# Substitutions in a minibinder against riboflavin kinase

Target, bacterial riboflavin kinase: MQTVTGIITPHRGRGTRLGVPTINLPAPADIPDGVYAGYVQHQSNRYPAAVFVGAAITFGEQDRQIEAHIIDQTITLTGAVTIDLIKCIRPNQRFPNSEQLQQQMQSDIRVIKQCLQELSQNN

Starting minibinder: NKKIKKKKLKLLKEFVEDVVESLEKSKDPDLKKLRKNLKKVLKEYDFEDPDKFDEVKKKVFDLLAQVEISPFTVKENYPYFSSPQ

Predicted structure:
Amino acid sequence: MQTVTGIITPHRGRGTRLGVPTINLPAPADIPDGVYAGYVQHQSNRYPAAVFVGAAITFGEQDRQIEAHIIDQTITLTGAVTIDLIKCIRPNQRFPNSEQLQQQMQSDIRVIKQCLQELSQNN
Amino acid sequence: NKKIKKKKLKLLKEFVEDVVESLEKSKDPDLKKLRKNLKKVLKEYDFEDPDKFDEVKKKVFDLLAQVEISPFTVKENYPYFSSPQ
């Protein structure tokens, strides 16, 4: 398990206009690219999350990022967060079209939920 | 409905322009190619014609899906542009 801590500031305009609450932090060099089962910790809460590590589209940012999306919730967070990377579930992939990417992401969420549930039960 | 599509087409143009700008200094060959293809979309399509909205949207998001970048750009933004609201 690896952890990354950072500060989230509210995005103006574009984040609100696109309706996408994303958590983006610089990716340390020692964390391999991939899609991970993980958690976002914020204040006293810990949220199951899908975590992407790799090249990301950012406005004026570095090439590699950790992006976390809280599963099954539309919560916008600000301030200090900690991202726990629990298990890599697959490498990053290309898709022929956006529909296939979305289908894979739906499958990823199911896999991540099961992974985190099983690890929680075995402890 | 045409007014909603025209508004969303303007937002889509701005989104594509922002992606193109954010990729300007990328050294990754796949992201350089993405940038070039998105610039072609900006030239080839009339972003004032709401009848072209669905075609432009599909082209843009298919291009994004074809690289190994954050999948959340597509997952979170594509449904927003698909909604009639």

All structures and binding effects described here come from prediction, and none has been measured.

## 1. Positions 78 and 80

The first candidate has leucine in place of Tyr78 and glutamate in place of Tyr80. Binder Tyr78 hydrogen-bonds to target Glu99 and rests against Gln102, while Tyr80 grazes target Leu18. These substitutions yield a looser predicted binder. Leu78 only brushes Gln102, Glu80 has no lasting contact, and the binder shifts. The lost hydrogen bond may contribute, but the two effects cannot be separated.

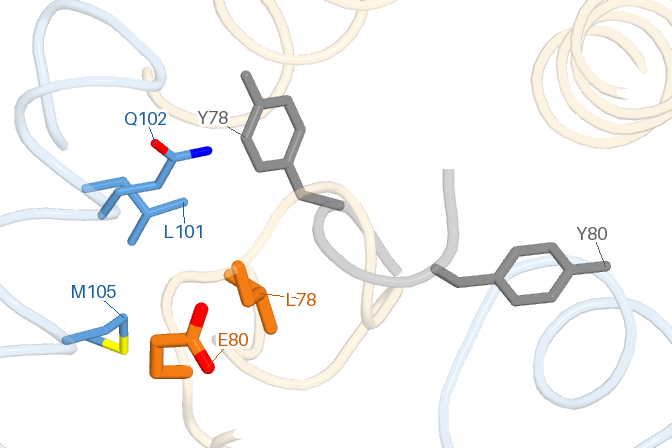
Leucine in place of Tyr78 and glutamate in place of Tyr80, with old side chains (gray) overlaid on the new pose, new ones orange, and target Leu101, Gln102 and Met105 blue. Throughout, dashed lines are the polar contacts of just the one model drawn; the description keeps to bonds found in a majority of the models.

## 2. Position 65

Valine goes in place of Ala65, which shares a backbone hydrogen bond with target Phe95 and touches Asn97 and Leu101. Predicted affinity after this substitution: reduced. Valine keeps these contacts and adds target Ser98, but others disappear, including the backbone bond from binder Ser70 to target Ala55. The extra bulk probably disturbs a close fit.

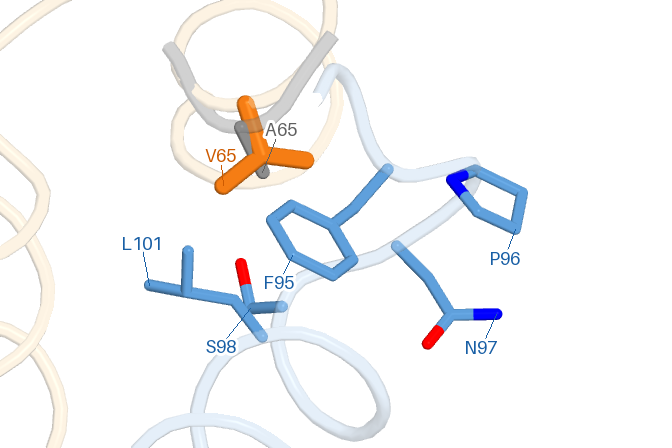
Valine in place of Ala65, with target Phe95, Asn97, Ser98 and Leu101.

## 3. Position 11

Threonine in place of Leu11 alters a first-helix residue with no stable target contact. It greatly impairs predicted binding. Thr11 makes no stable contact either, yet the binder moves, parting its Phe15 from target Leu18 and its Asp18 from target Arg14. Leucine may support the binder's own fold better than polar, beta-branched threonine.

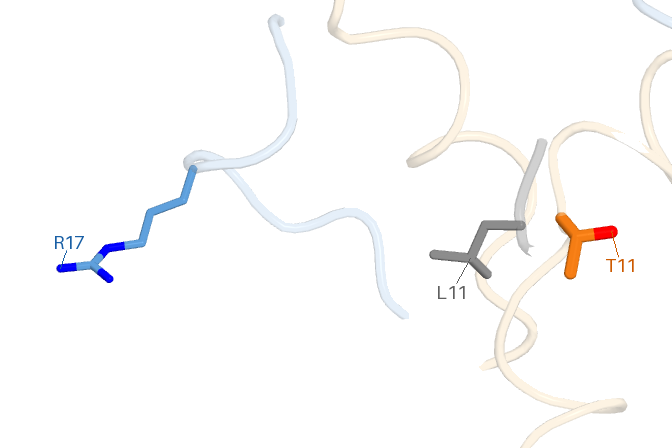
Threonine in place of Leu11, with target Arg17.

## 4. Position 68

Serine goes in place of Glu68, a loop residue lying along target Asn92, Gln93 and Arg94. In the model, this form performs far worse than the current lead, still the starting design. Serine reaches only Arg94 and is probably too short to cover this target loop.

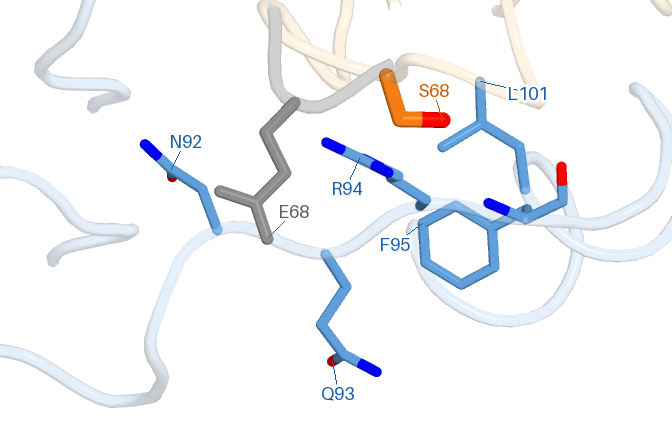
Serine in place of Glu68, with target Asn92, Gln93 and Arg94.

## 5. Positions 19 and 75

This candidate has tryptophan in place of Val19, which touches target Ile57, and valine in place of Lys75, which touches target Met105. It is predicted to be neither stronger nor weaker, so the current lead stays. Both new residues keep the same partners. The hydrogen bonds from binder Ser70 to target Ala55 and binder Tyr78 to target Glu99 vanish, suggesting that neither is indispensable.

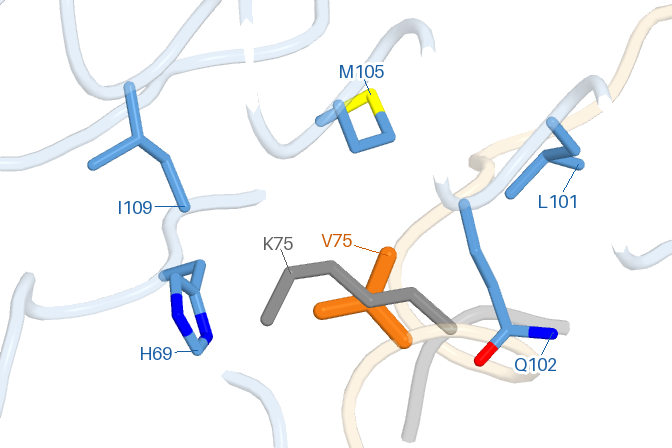
Valine in place of Lys75, with target His69, Met105 and Ile109.

## 6. Position 68

Phenylalanine in place of Glu68 changes the side chain covering target Asn92, Gln93 and Arg94. It yields a much looser predicted binder. The ring leaves that loop for target Ile57, and the pose shifts. Size alone seems insufficient, with a rigid aromatic poorly suited to this polar stretch.

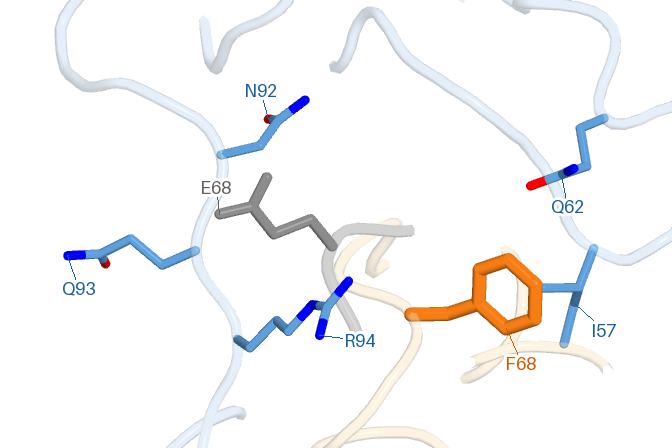
Phenylalanine in place of Glu68, with target Ile57, Asn92, Gln93 and Arg94.

## 7. Position 72

Histidine goes in place of Phe72, a fourth-helix residue contacting target Ala50, Phe52, Glu67, His69 and Met105. Computed affinity: essentially unchanged, and the substitution is not kept. Histidine retains only Glu67, so phenylalanine's broad contact apparently matters less than its extent suggests.

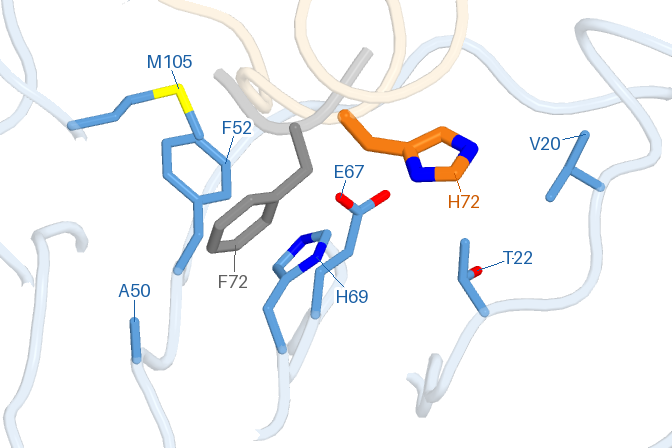
Histidine in place of Phe72, with target Phe52, Glu67, His69 and Met105.

## 8. Position 19

Isoleucine in place of Val19 slightly enlarges a first-helix side chain facing target Ile57. It improves predicted binding, and this candidate becomes the current lead. The contacts do not explain the gain: Ile19 only grazes Ile57, and binder Asp18 loses its salt bridge to target Arg14.

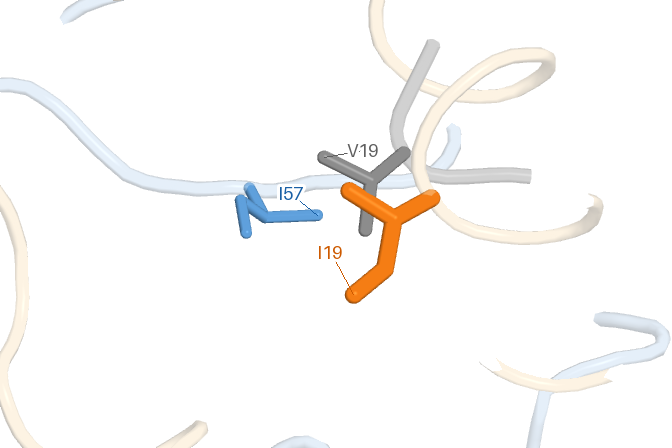
Isoleucine in place of Val19, with target Ile57.

## 9. Position 70

Tyrosine goes in place of Ser70, which nestles against target Phe52 and Ala56 and hydrogen-bonds to Glu67 and the Ala55 backbone. This form is predicted to perform far worse than the current lead. Tyrosine merely brushes target Ile57, and the binder is displaced. The site probably has room only for a small residue.

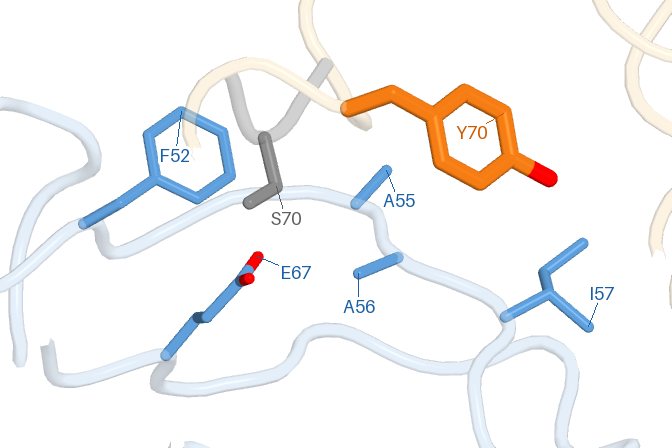
Tyrosine in place of Ser70, with target Phe52, Ala55, Ile57 and Glu67.

## 10. Positions 65 and 72

This candidate has glutamine in place of Ala65 and glutamate in place of Phe72. The alanine meets target Phe95, Asn97 and Leu101, and the phenylalanine meets target Ala50, Glu67, His69 and Met105. It is by far the weaker predicted binder and cannot be placed reliably on the target. Crowding at binder position 65 and repulsion from target Glu67 are both plausible causes.

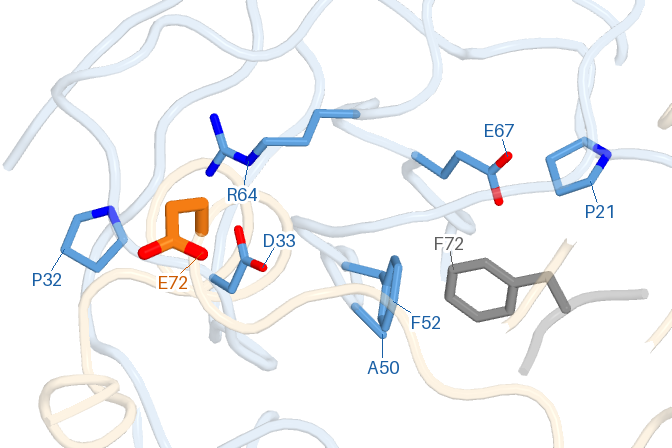
Glutamate in place of Phe72, overlaid on the earlier pose, with target Ala50, Phe52 and Glu67.

## 11. Position 68

Arginine in place of Glu68 reverses the charge beside target Asn92, Gln93 and Arg94. It yields a tighter predicted binder and is carried forward with Ile19. Arginine keeps all these partners despite the nearby positive charge of Arg94. Binder Asp28, Leu31 and Leu34 also gain contacts with target Ala55, Ala56 and Ile57, respectively. A long, flexible side chain seems to matter more here than the sign of its charge.

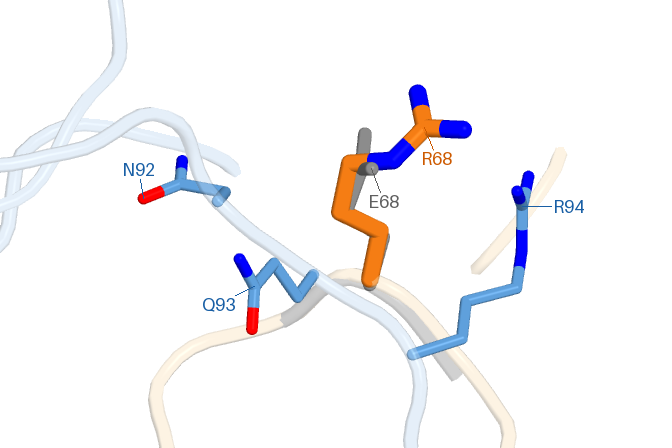
Arginine in place of Glu68, with target Asn92, Gln93 and Arg94.

## 12. Position 74

Isoleucine goes in place of Val74, which sits against target Leu101 and Gln102. Predicted affinity: sharply reduced. Isoleucine touches the same residues, but binder Leu31 and Ser70 lose target Ala56, and binder Leu34 loses target Ile57. The added carbon may lever the binder away from that loop.

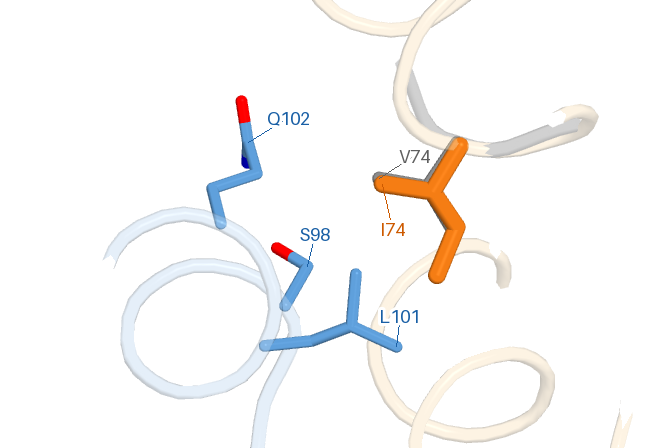
Isoleucine in place of Val74, with target Ser98, Leu101 and Gln102.

## 13. Position 65

Isoleucine in place of Ala65 changes the third-helix residue meeting target Phe95, Asn97 and Leu101. It severely impairs modelled binding, leaving no trustworthy bound arrangement. Together with the valine result, this suggests little room where the two backbones meet.

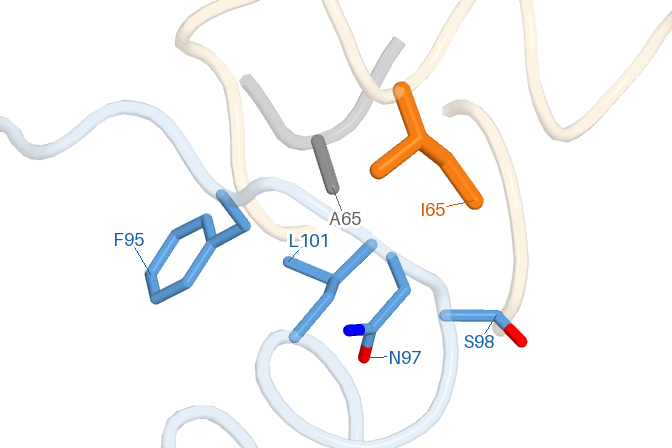
Isoleucine in place of Ala65, with target Phe95, Asn97 and Leu101.

## 14. Positions 62 and 67

Glutamate goes in place of Asp62 and isoleucine in place of Val67. The aspartate touches target Asn97 and hydrogen-bonds to the Ser98 backbone, while the valine skims target Gln93 and Arg94. In prediction, this form performs far worse than the current lead, and its position on the target is uncertain. Both substitutions preserve chemistry while adding size, so either may spoil the fit.

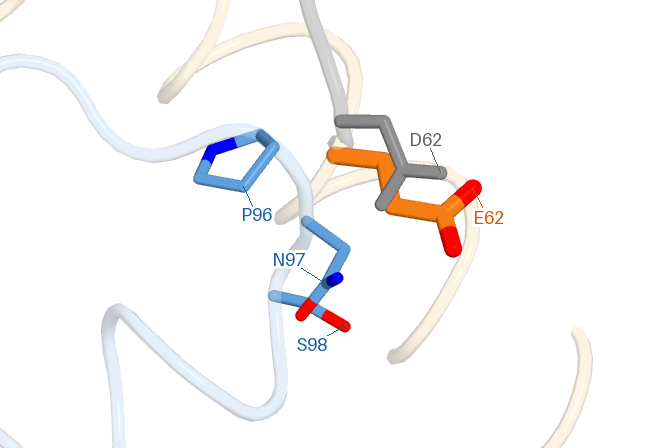
Glutamate in place of Asp62, with target Pro96, Asn97 and Ser98.

## 15. Positions 72 and 76

This candidate has leucine in place of Phe72 and asparagine in place of Glu76. The phenylalanine now contacts target Pro21, Glu67, His69 and Met105, and the glutamate contacts target Gly19. It is the stronger predicted binder and becomes the current lead. Leu72 keeps only Glu67 and His69, while Asn76 stays on Gly19. These contacts leave the gain unexplained, and neither substitution can take sole credit.

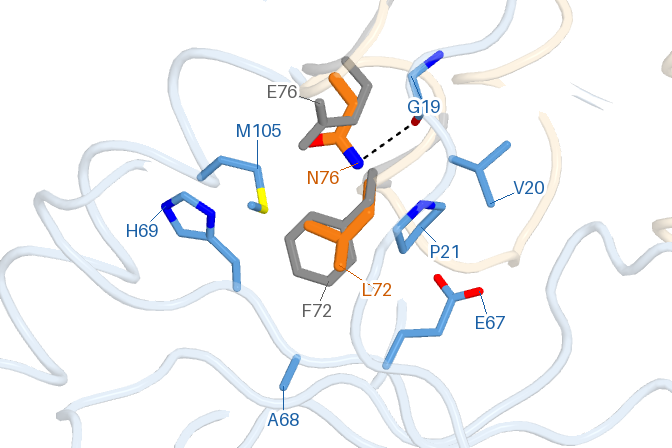
Leucine in place of Phe72 and asparagine in place of Glu76, with target Gly19, Glu67 and His69.

## 16. Position 68

Aspartate goes in place of Arg68, which spans target Asn92, Gln93 and Arg94. This yields a much looser predicted binder. Only the Arg94 contact survives at this position, and the pose shifts. Like serine, aspartate is probably too short, even though its charge complements Arg94.

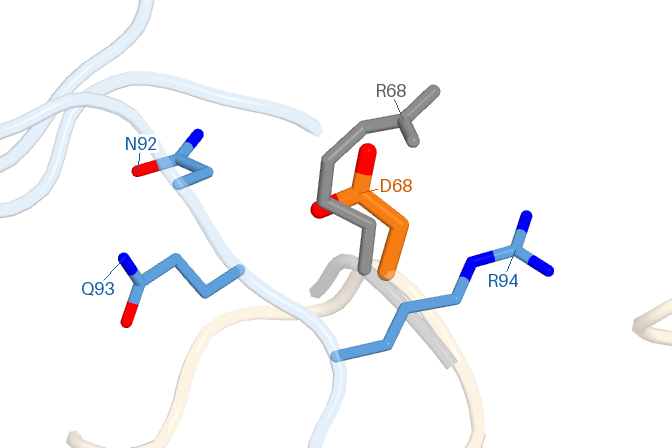
Aspartate in place of Arg68, with target Asn92, Gln93 and Arg94.

## What the target wants

The best design is candidate 15, carrying Ile19, Arg68, Leu72 and Asn76. It is predicted to bind far better than the starting design, with a confidently modelled interface.

Final sequence: NKKIKKKKLKLLKEFVEDIVESLEKSKDPDLKKLRKNLKKVLKEYDFEDPDKFDEVKKKVFDLLAQVRISPLTVKNNYPYFSSPQ

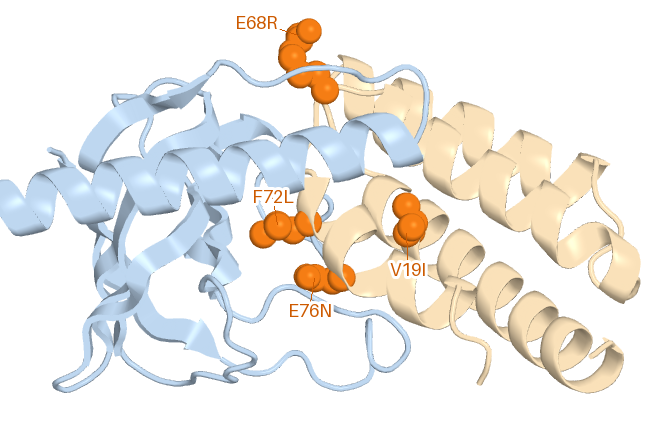
The final complex, with the target pale blue, the binder pale orange and the substituted side chains as orange spheres.

The predictions favor a close fit along binder positions 62 to 74. They prefer small alanine at 65 against the target Phe95 backbone, small polar serine at 70 beside target Ala55 and Glu67, and valine at 74 against target Leu101 and Gln102. At 68 they favor a long, flexible, polar side chain along target Asn92 to Arg94, with arginine the best of those tried.

Binder position 72 appears more tolerant, accepting histidine or, paired with Asn76, leucine. In the first helix, the predictions favor isoleucine at 19 near target Ile57 and keeping Leu11, despite its lack of steady target contact.

They disfavor extra bulk at binder positions 65, 70 and 74, short or aromatic residues at 68, and enlarging 62 and 67 together. On this target, predicted binding seems to depend more on side chains of suitable size and reach than on added contacts or matched charges.